# Side-chain substitutions in a minibinder against a Moorena DUF4279 protein

A loop tyrosine on a surface rich in acidic residues marked the binding site on the target, a DUF4279 domain-containing protein from Moorena. All structures and outcomes described here were predicted rather than measured, and real binding may differ.

Target sequence: MALDFDLEMVTELKPQQALNILATKLALEWQQDNLKAPGILINADVEDRWEQDVTEENFGFRPTLVVGFRINPNQDYEGGLRTLIRATISLLQQTVGEAVLLFNYETVVLQRLGNKLILNEEMLEPSIISEIDQFKLTYELQVFPCSA

Starting binder sequence: MDELEELIDLFEDAPRSPKAIRSAKKQFARIKRQILKNFSPETREEKARLMRRLMKAAVEERDPEKAREILEELFS

This is the structural model for those sequences.
Amino acid sequence: MALDFDLEMVTELKPQQALNILATKLALEWQQDNLKAPGILINADVEDRWEQDVTEENFGFRPTLVVGFRINPNQDYEGGLRTLIRATISLLQQTVGEAVLLFNYETVVLQRLGNKLILNEEMLEPSIISEIDQFKLTYELQVFPCSA
Amino acid sequence: MDELEELIDLFEDAPRSPKAIRSAKKQFARIKRQILKNFSPETREEKARLMRRLMKAAVEERDPEKAREILEELFS
Repeated sequence: MALDFDLEMVTELKPQQALNILATKLALEWQQDNLKAPGILINADVEDRWEQDVTEENFGFRPTLVVGFRINPNQDYEGGLRTLIRATISLLQQTVGEAVLLFNYETVVLQRLGNKLILNEEMLEPSIISEIDQFKLTYELQVFPCSA
Repeated sequence: MDELEELIDLFEDAPRSPKAIRSAKKQFARIKRQILKNFSPETREEKARLMRRLMKAAVEERDPEKAREILEELFS
């Protein structure tokens, strides 16, 4: 029953560096090589050539890093979603390259292509969007077509 | 069809590392997109549901026989 979100980014950050940033900024606990908080587990890895090919086909860029978020919908679901968004925005603020946050590798939750951040208003509740506003980022709202 | 069967076979025998699972889900999503382009709008939702069940069976439930049964239903 876990919900999987994956943030794919073009960045020089290594997986451990990305997780260290998140642990510090969000005061997250470690579970071995992963981060945890109520309702969410966070991991990171490098993107290999085959994974890069898929994202290039769909979005036009070759990510170097993936940060995976596993949310337990039966344990502090709202808290898990807030942590997911805070983590995503924190990494976007530390990087300048293209990025996309995907639900099940199908639905765009948000994307940064070029220097434009676009949020999927159908995937993000108003309370989550207001949380993003606290980061003082410029963004647009859009409804993304279902990828399938 | 052959690409889906190859992924099912791959996950039947391979260790289930977090990276392997992520890569499999990404490949299933890509194949789903390619396949659905060939179906009418009226059948796409049903085929999409079958693809999600197939991926869940193969990758999360670790049940390749169920995944193969769903694969046959997908193209029946």

The 76-residue binder laid its second helix across that tyrosine, target Y105. Each step was compared with the reference, the best design up to that point.

## 1. K26M and R33E

Binder K26 formed salt bridges with target E8 and E47, hydrogen-bonded to T55 and the E51 backbone, and lay against E51, V54 and Y105. Binder R33, also in helix 2, hydrogen-bonded to target N58. The prediction for K26M with R33E was a probable loss in affinity. No reliable bound arrangement emerged. Removing positive charge from an acidic site was a plausible cause, though neither substitution was isolated.

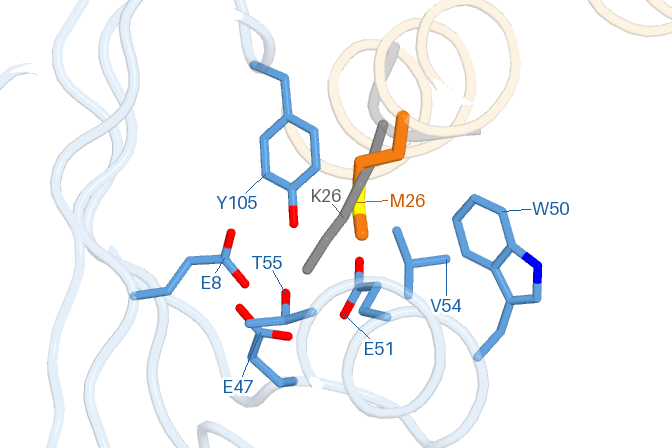
Binder K26M, with the old side chain gray, the new one orange and target residues, including E8, E47 and Y105, blue. Dashes in these pictures mark polar contacts in a single prediction; the description keeps to bonds found in a majority of the models.

## 2. K26W and R30W

Tryptophans replaced binder K26, with its polar network, and R30, which rested on target V54. For predicted binding, the pair was harmful. The binder could not be placed with confidence, perhaps because the bulky rings fitted poorly and could not form salt bridges.

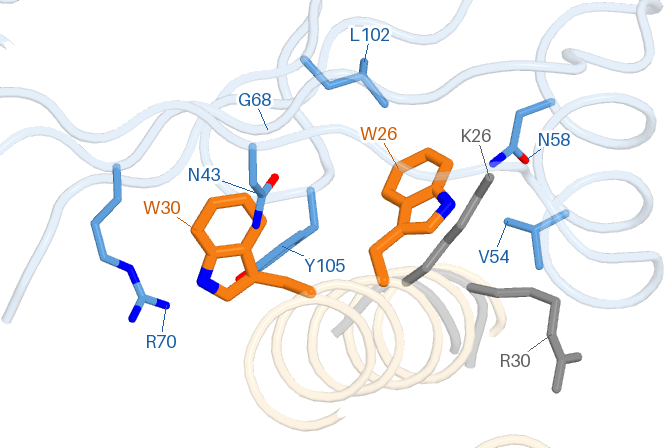
Binder K26W and R30W with target residues including V54, N58 and Y105.

## 3. K19R and Q27N

In helix 2, binder K19 paired with target D48 and E51 and hydrogen-bonded to the V46 backbone, while binder Q27 grazed target W50 and V54. The computed effect of K19R with Q27N was neutral. R19 exchanged the backbone bond for a salt bridge to target D45, and N27 settled against W50, apparently an even trade.

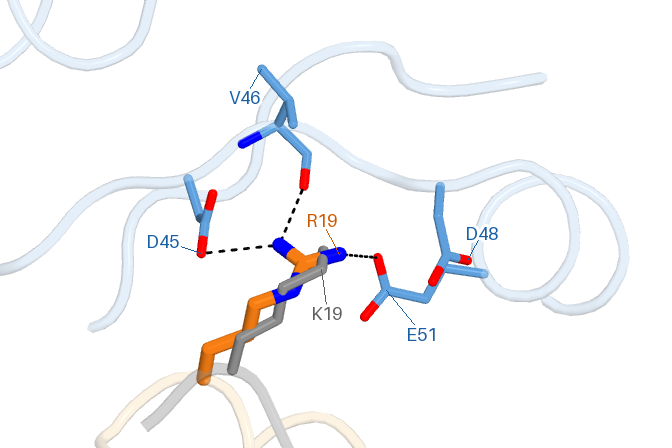
Binder K19R with target D45, V46, D48 and E51.

## 4. L7A

Binder L7, in helix 1, had no lasting contact with the target. L7A probably made no real difference to predicted affinity. The alanine also stayed clear of the target, and contact shifts elsewhere, including binder R33 moving from target N58 to the Y105 backbone, seemed to balance.

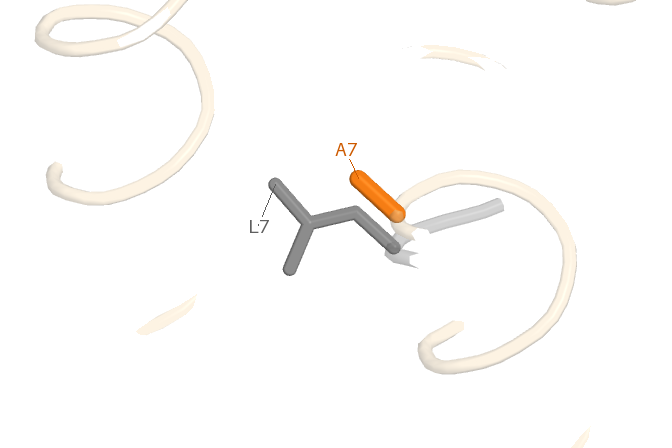
Binder L7A, with no target residue near enough to draw.

## 5. R16E

Binder R16 sat in a loop without a regular target partner. For modelled binding, R16E was inconsequential. The glutamate found no partner either, suggesting that charge mattered little here. The starting design remained the reference.

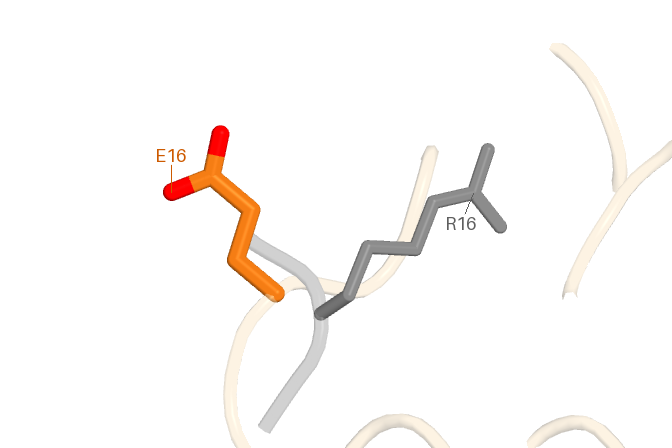
Binder R16E, with no target residue within drawing range.

## 6. K19W and R33Y

Aromatic rings replaced binder K19, the partner of target V46, D48 and E51, and binder R33, the partner of target N58. The expected effect on binding was detrimental. The complex became uncertain, possibly through lost positive charge or added bulk at either position.

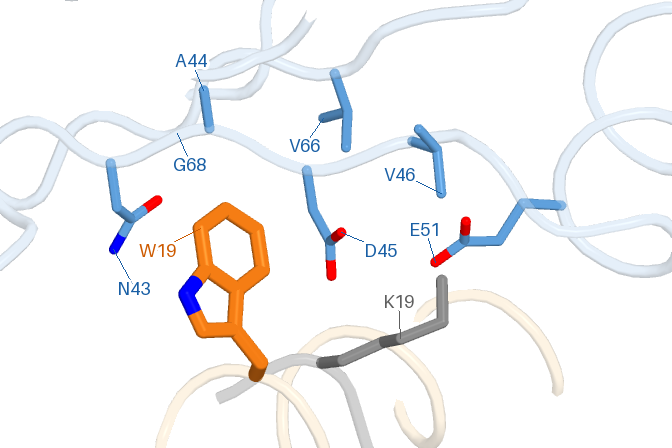
Binder K19W with target residues including D45, V46 and E51.

## 7. K19Y and K32I

This step changed binder K19 again, along with K32 in helix 2, which lay against target E106 in a salt bridge. The model pointed to a probable loss in affinity. It gave no dependable placement. Both substitutions removed a lysine facing acidic residues, so either could have contributed.

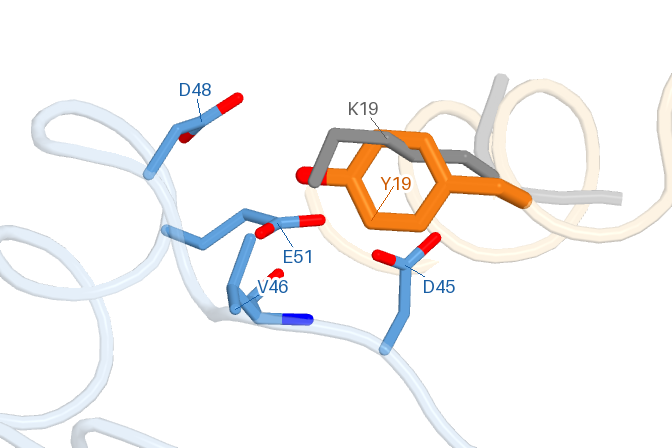
Binder K19Y, laid onto the earlier design's pose, with target D45, V46, D48 and E51.

## 8. S23R and Q27A

In helix 2, binder S23 only brushed target E51, as binder Q27 did target W50 and V54. For predicted binding, S23R with Q27A was beneficial, and the variant became the reference. R23 formed a salt bridge with target D48, and both new residues pressed against W50. Binder R22 gained a salt bridge to target D45, while binder K19 lost its original contacts. Covering the tryptophan ring while pairing with a nearby acid probably helped, but the substitutions were not tested separately.

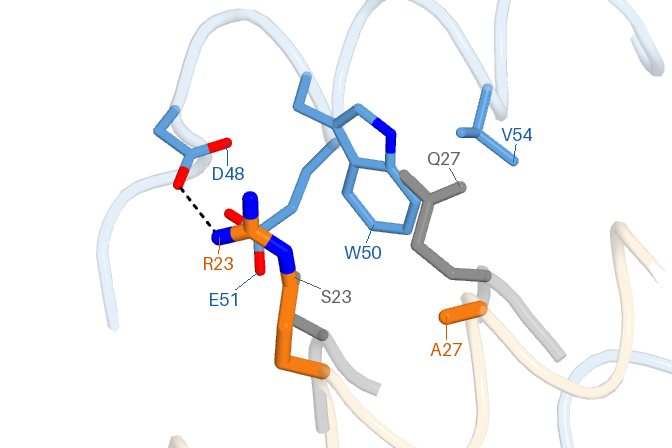
Binder S23R and Q27A with target D48, W50, E51 and V54.

## 9. R52F

In the reference, binder R52 in helix 3 formed a salt bridge with target E106 and a hydrogen bond to the A148 backbone. The computed effect of R52F on binding was detrimental. The phenylalanine merely skimmed target N104, and its inability to replace those polar contacts may have contributed.

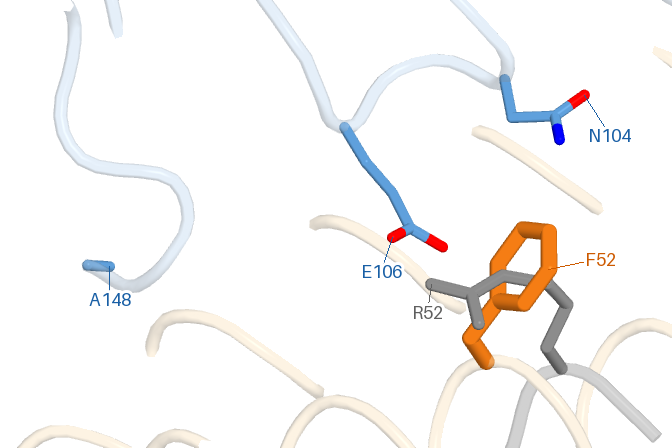
Binder R52F with target N104, E106 and A148.

## 10. E5L and K56L

Binder E5, in helix 1, lacked a steady target contact, whereas K56, in helix 3, leaned on target M1. The two leucines gave a probable gain in predicted affinity and were carried forward. L56 kept the M1 contact, L5 stayed off the interface, and binder L36 reached target A148. Leucine may have suited the nonpolar methionine better than lysine did, although E5L also removed a negative charge from a binder facing an acidic target.

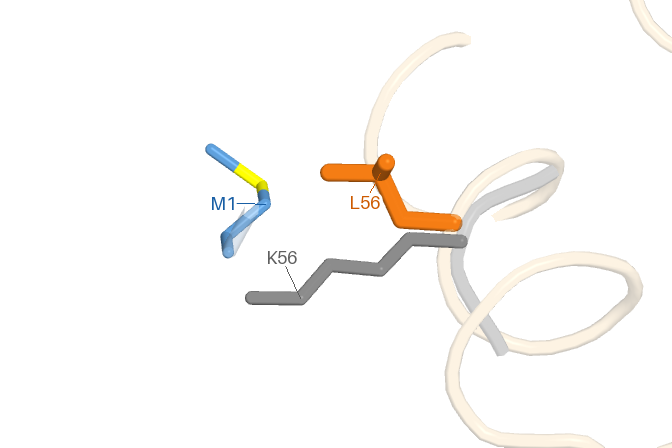
Binder K56L with target M1.

## 11. R52F

R52F was repeated in the new reference, where binder R52 made only glancing contact with target E106. For modelled binding, it was very harmful. F52 held no stable contact, binder L36 left target A148, and binder E60 lost its salt bridge to target R70. The arginine's slight contact did not explain so large a loss, which may have reflected a shift of helix 3.

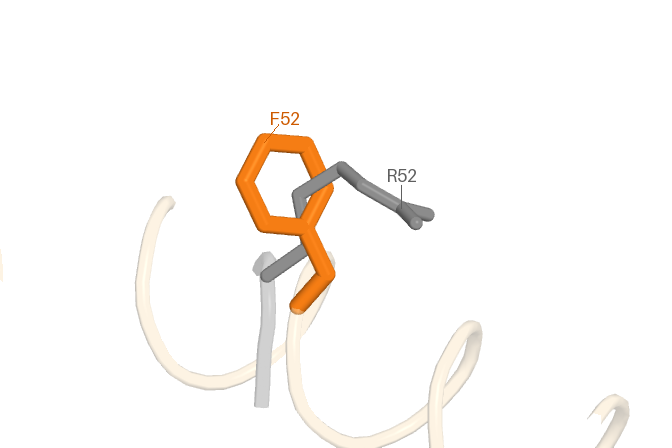
Binder R52F, with the old binder laid onto the new pose and no target residue near enough to draw.

## 12. R23E and E60F

Binder R23 paired with target D48 and covered W50. Binder E60, in helix 3, paired with target R70 but sat near the like-charged D4. The predicted effect of R23E with E60F was strongly detrimental. No trustworthy complex was obtained. Repulsion from target D48 and loss of the R70 salt bridge were both plausible causes.

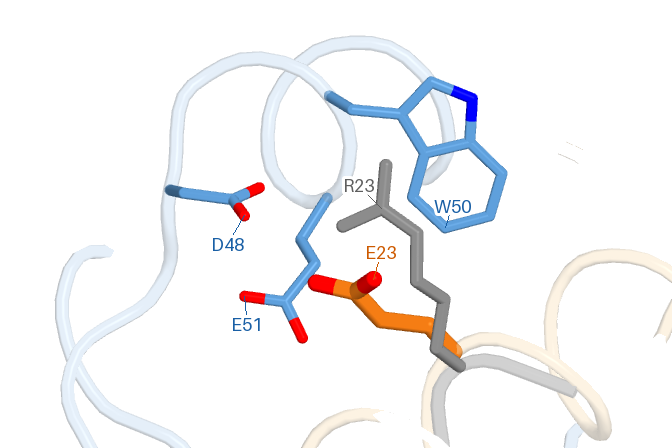
Binder R23E with target D48, W50 and E51.

## 13. E60D

This substitution shortened binder E60, between target D4 and R70, by one methylene group. The prediction was a probable gain in affinity, and D60 entered the reference. The aspartate kept the R70 salt bridge and remained near D4. Binder M55 now met target N104, while binder L36 lost target A148. The shorter acid may have let helix 3 seat more favorably.

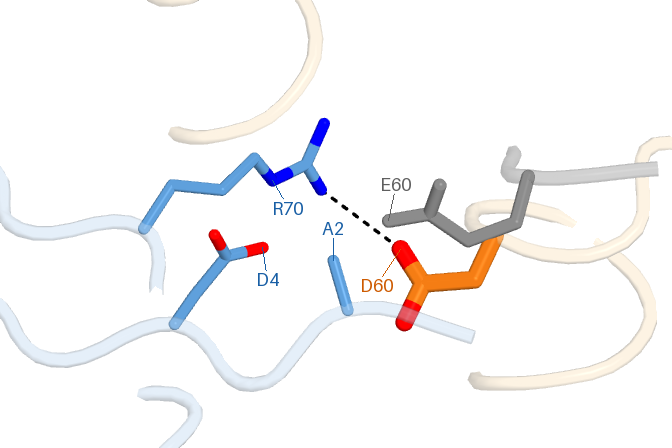
Binder E60D with target A2, D4 and R70.

## 14. R30H

Binder R30 rested on target V54 and, in this reference, formed a salt bridge with E57. For computed binding, R30H was beneficial, and it was retained. H30 kept only the V54 contact, so the contacts did not explain the gain. A compact ring may have fitted there better than a long, flexible chain.

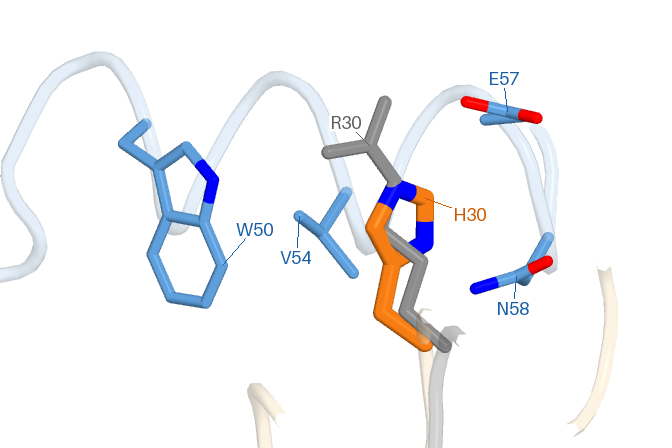
Binder R30H with target W50, V54, E57 and N58.

## 15. D13N and D60E

Binder D13 lay in a loop with no consistent target contact, while binder D60 now rested on target M1, near D4. The expected effect of D13N with D60E was strongly detrimental. N13 remained off the interface, and E60 paired with target R70 instead of resting on M1. Binder R22 lost its salt bridge to target D6, and binder M55 left target N104, suggesting a disturbed fit.

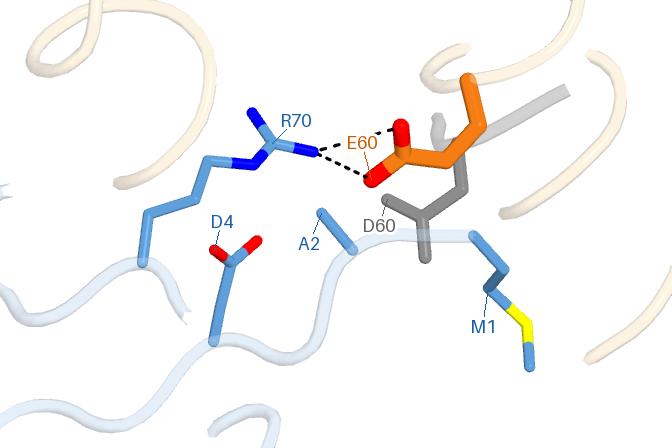
Binder D60E with target M1, A2, D4 and R70.

## 16. D60E

Binder D60, beside target M1 and D4, was lengthened on its own. The model indicated a probable large loss in affinity. E60 again paired with target R70, but binder K25 and M55 both lost contact with target N104. D60E was therefore sufficient for a large predicted penalty, probably because the longer chain altered how the helices sat.

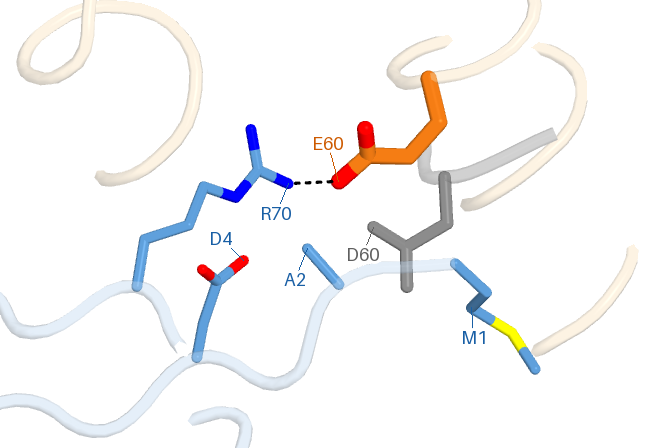
Binder D60E alone, with target M1, A2, D4 and R70.

## The best design and what the predictions favored

The best design came from step 14 and carried E5L, S23R, Q27A, R30H, K56L and E60D. It was predicted to bind far better than the starting design, with a confidently modelled interface.

Final binder sequence: MDELLELIDLFEDAPRSPKAIRRAKKAFAHIKRQILKNFSPETREEKARLMRRLMLAAVDERDPEKAREILEELFS

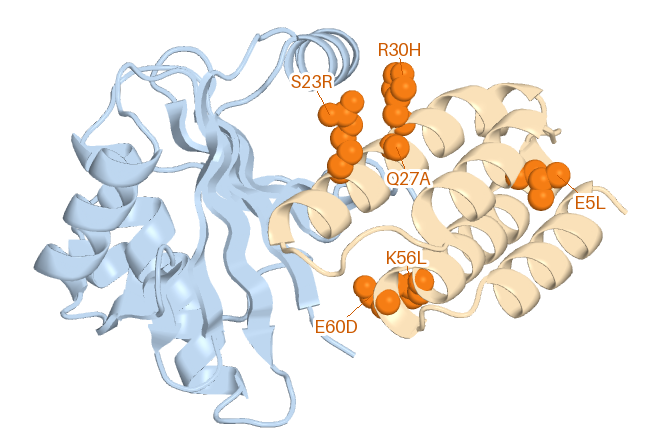
The final complex, with the target pale blue, the binder pale orange and side chains that differ from the start as orange spheres.

The predictions favored a basic helix 2 matched to the target's acids. Binder K19 paired with target D45, R22 with D6 and D45, R23 with D48, K25 with D4, K26 with E8 and E47, and K32 with E106. Binder R33 hydrogen-bonded to the target Y105 backbone. Compact side chains lay between them, with binder A27 on target W50, A29 on Y105 and H30 on V54. On helix 3, the favored arrangement had M55 against target N104, arginine at 52, the shorter acid at 60 and leucine at 56, the last tested only with E5L.

The predictions argued against phenylalanine at binder position 52 and glutamate at 60. They also disfavored paired substitutions that replaced the basic residues at 19, 23, 26, 32 or 33 with aromatic, aliphatic or acidic ones.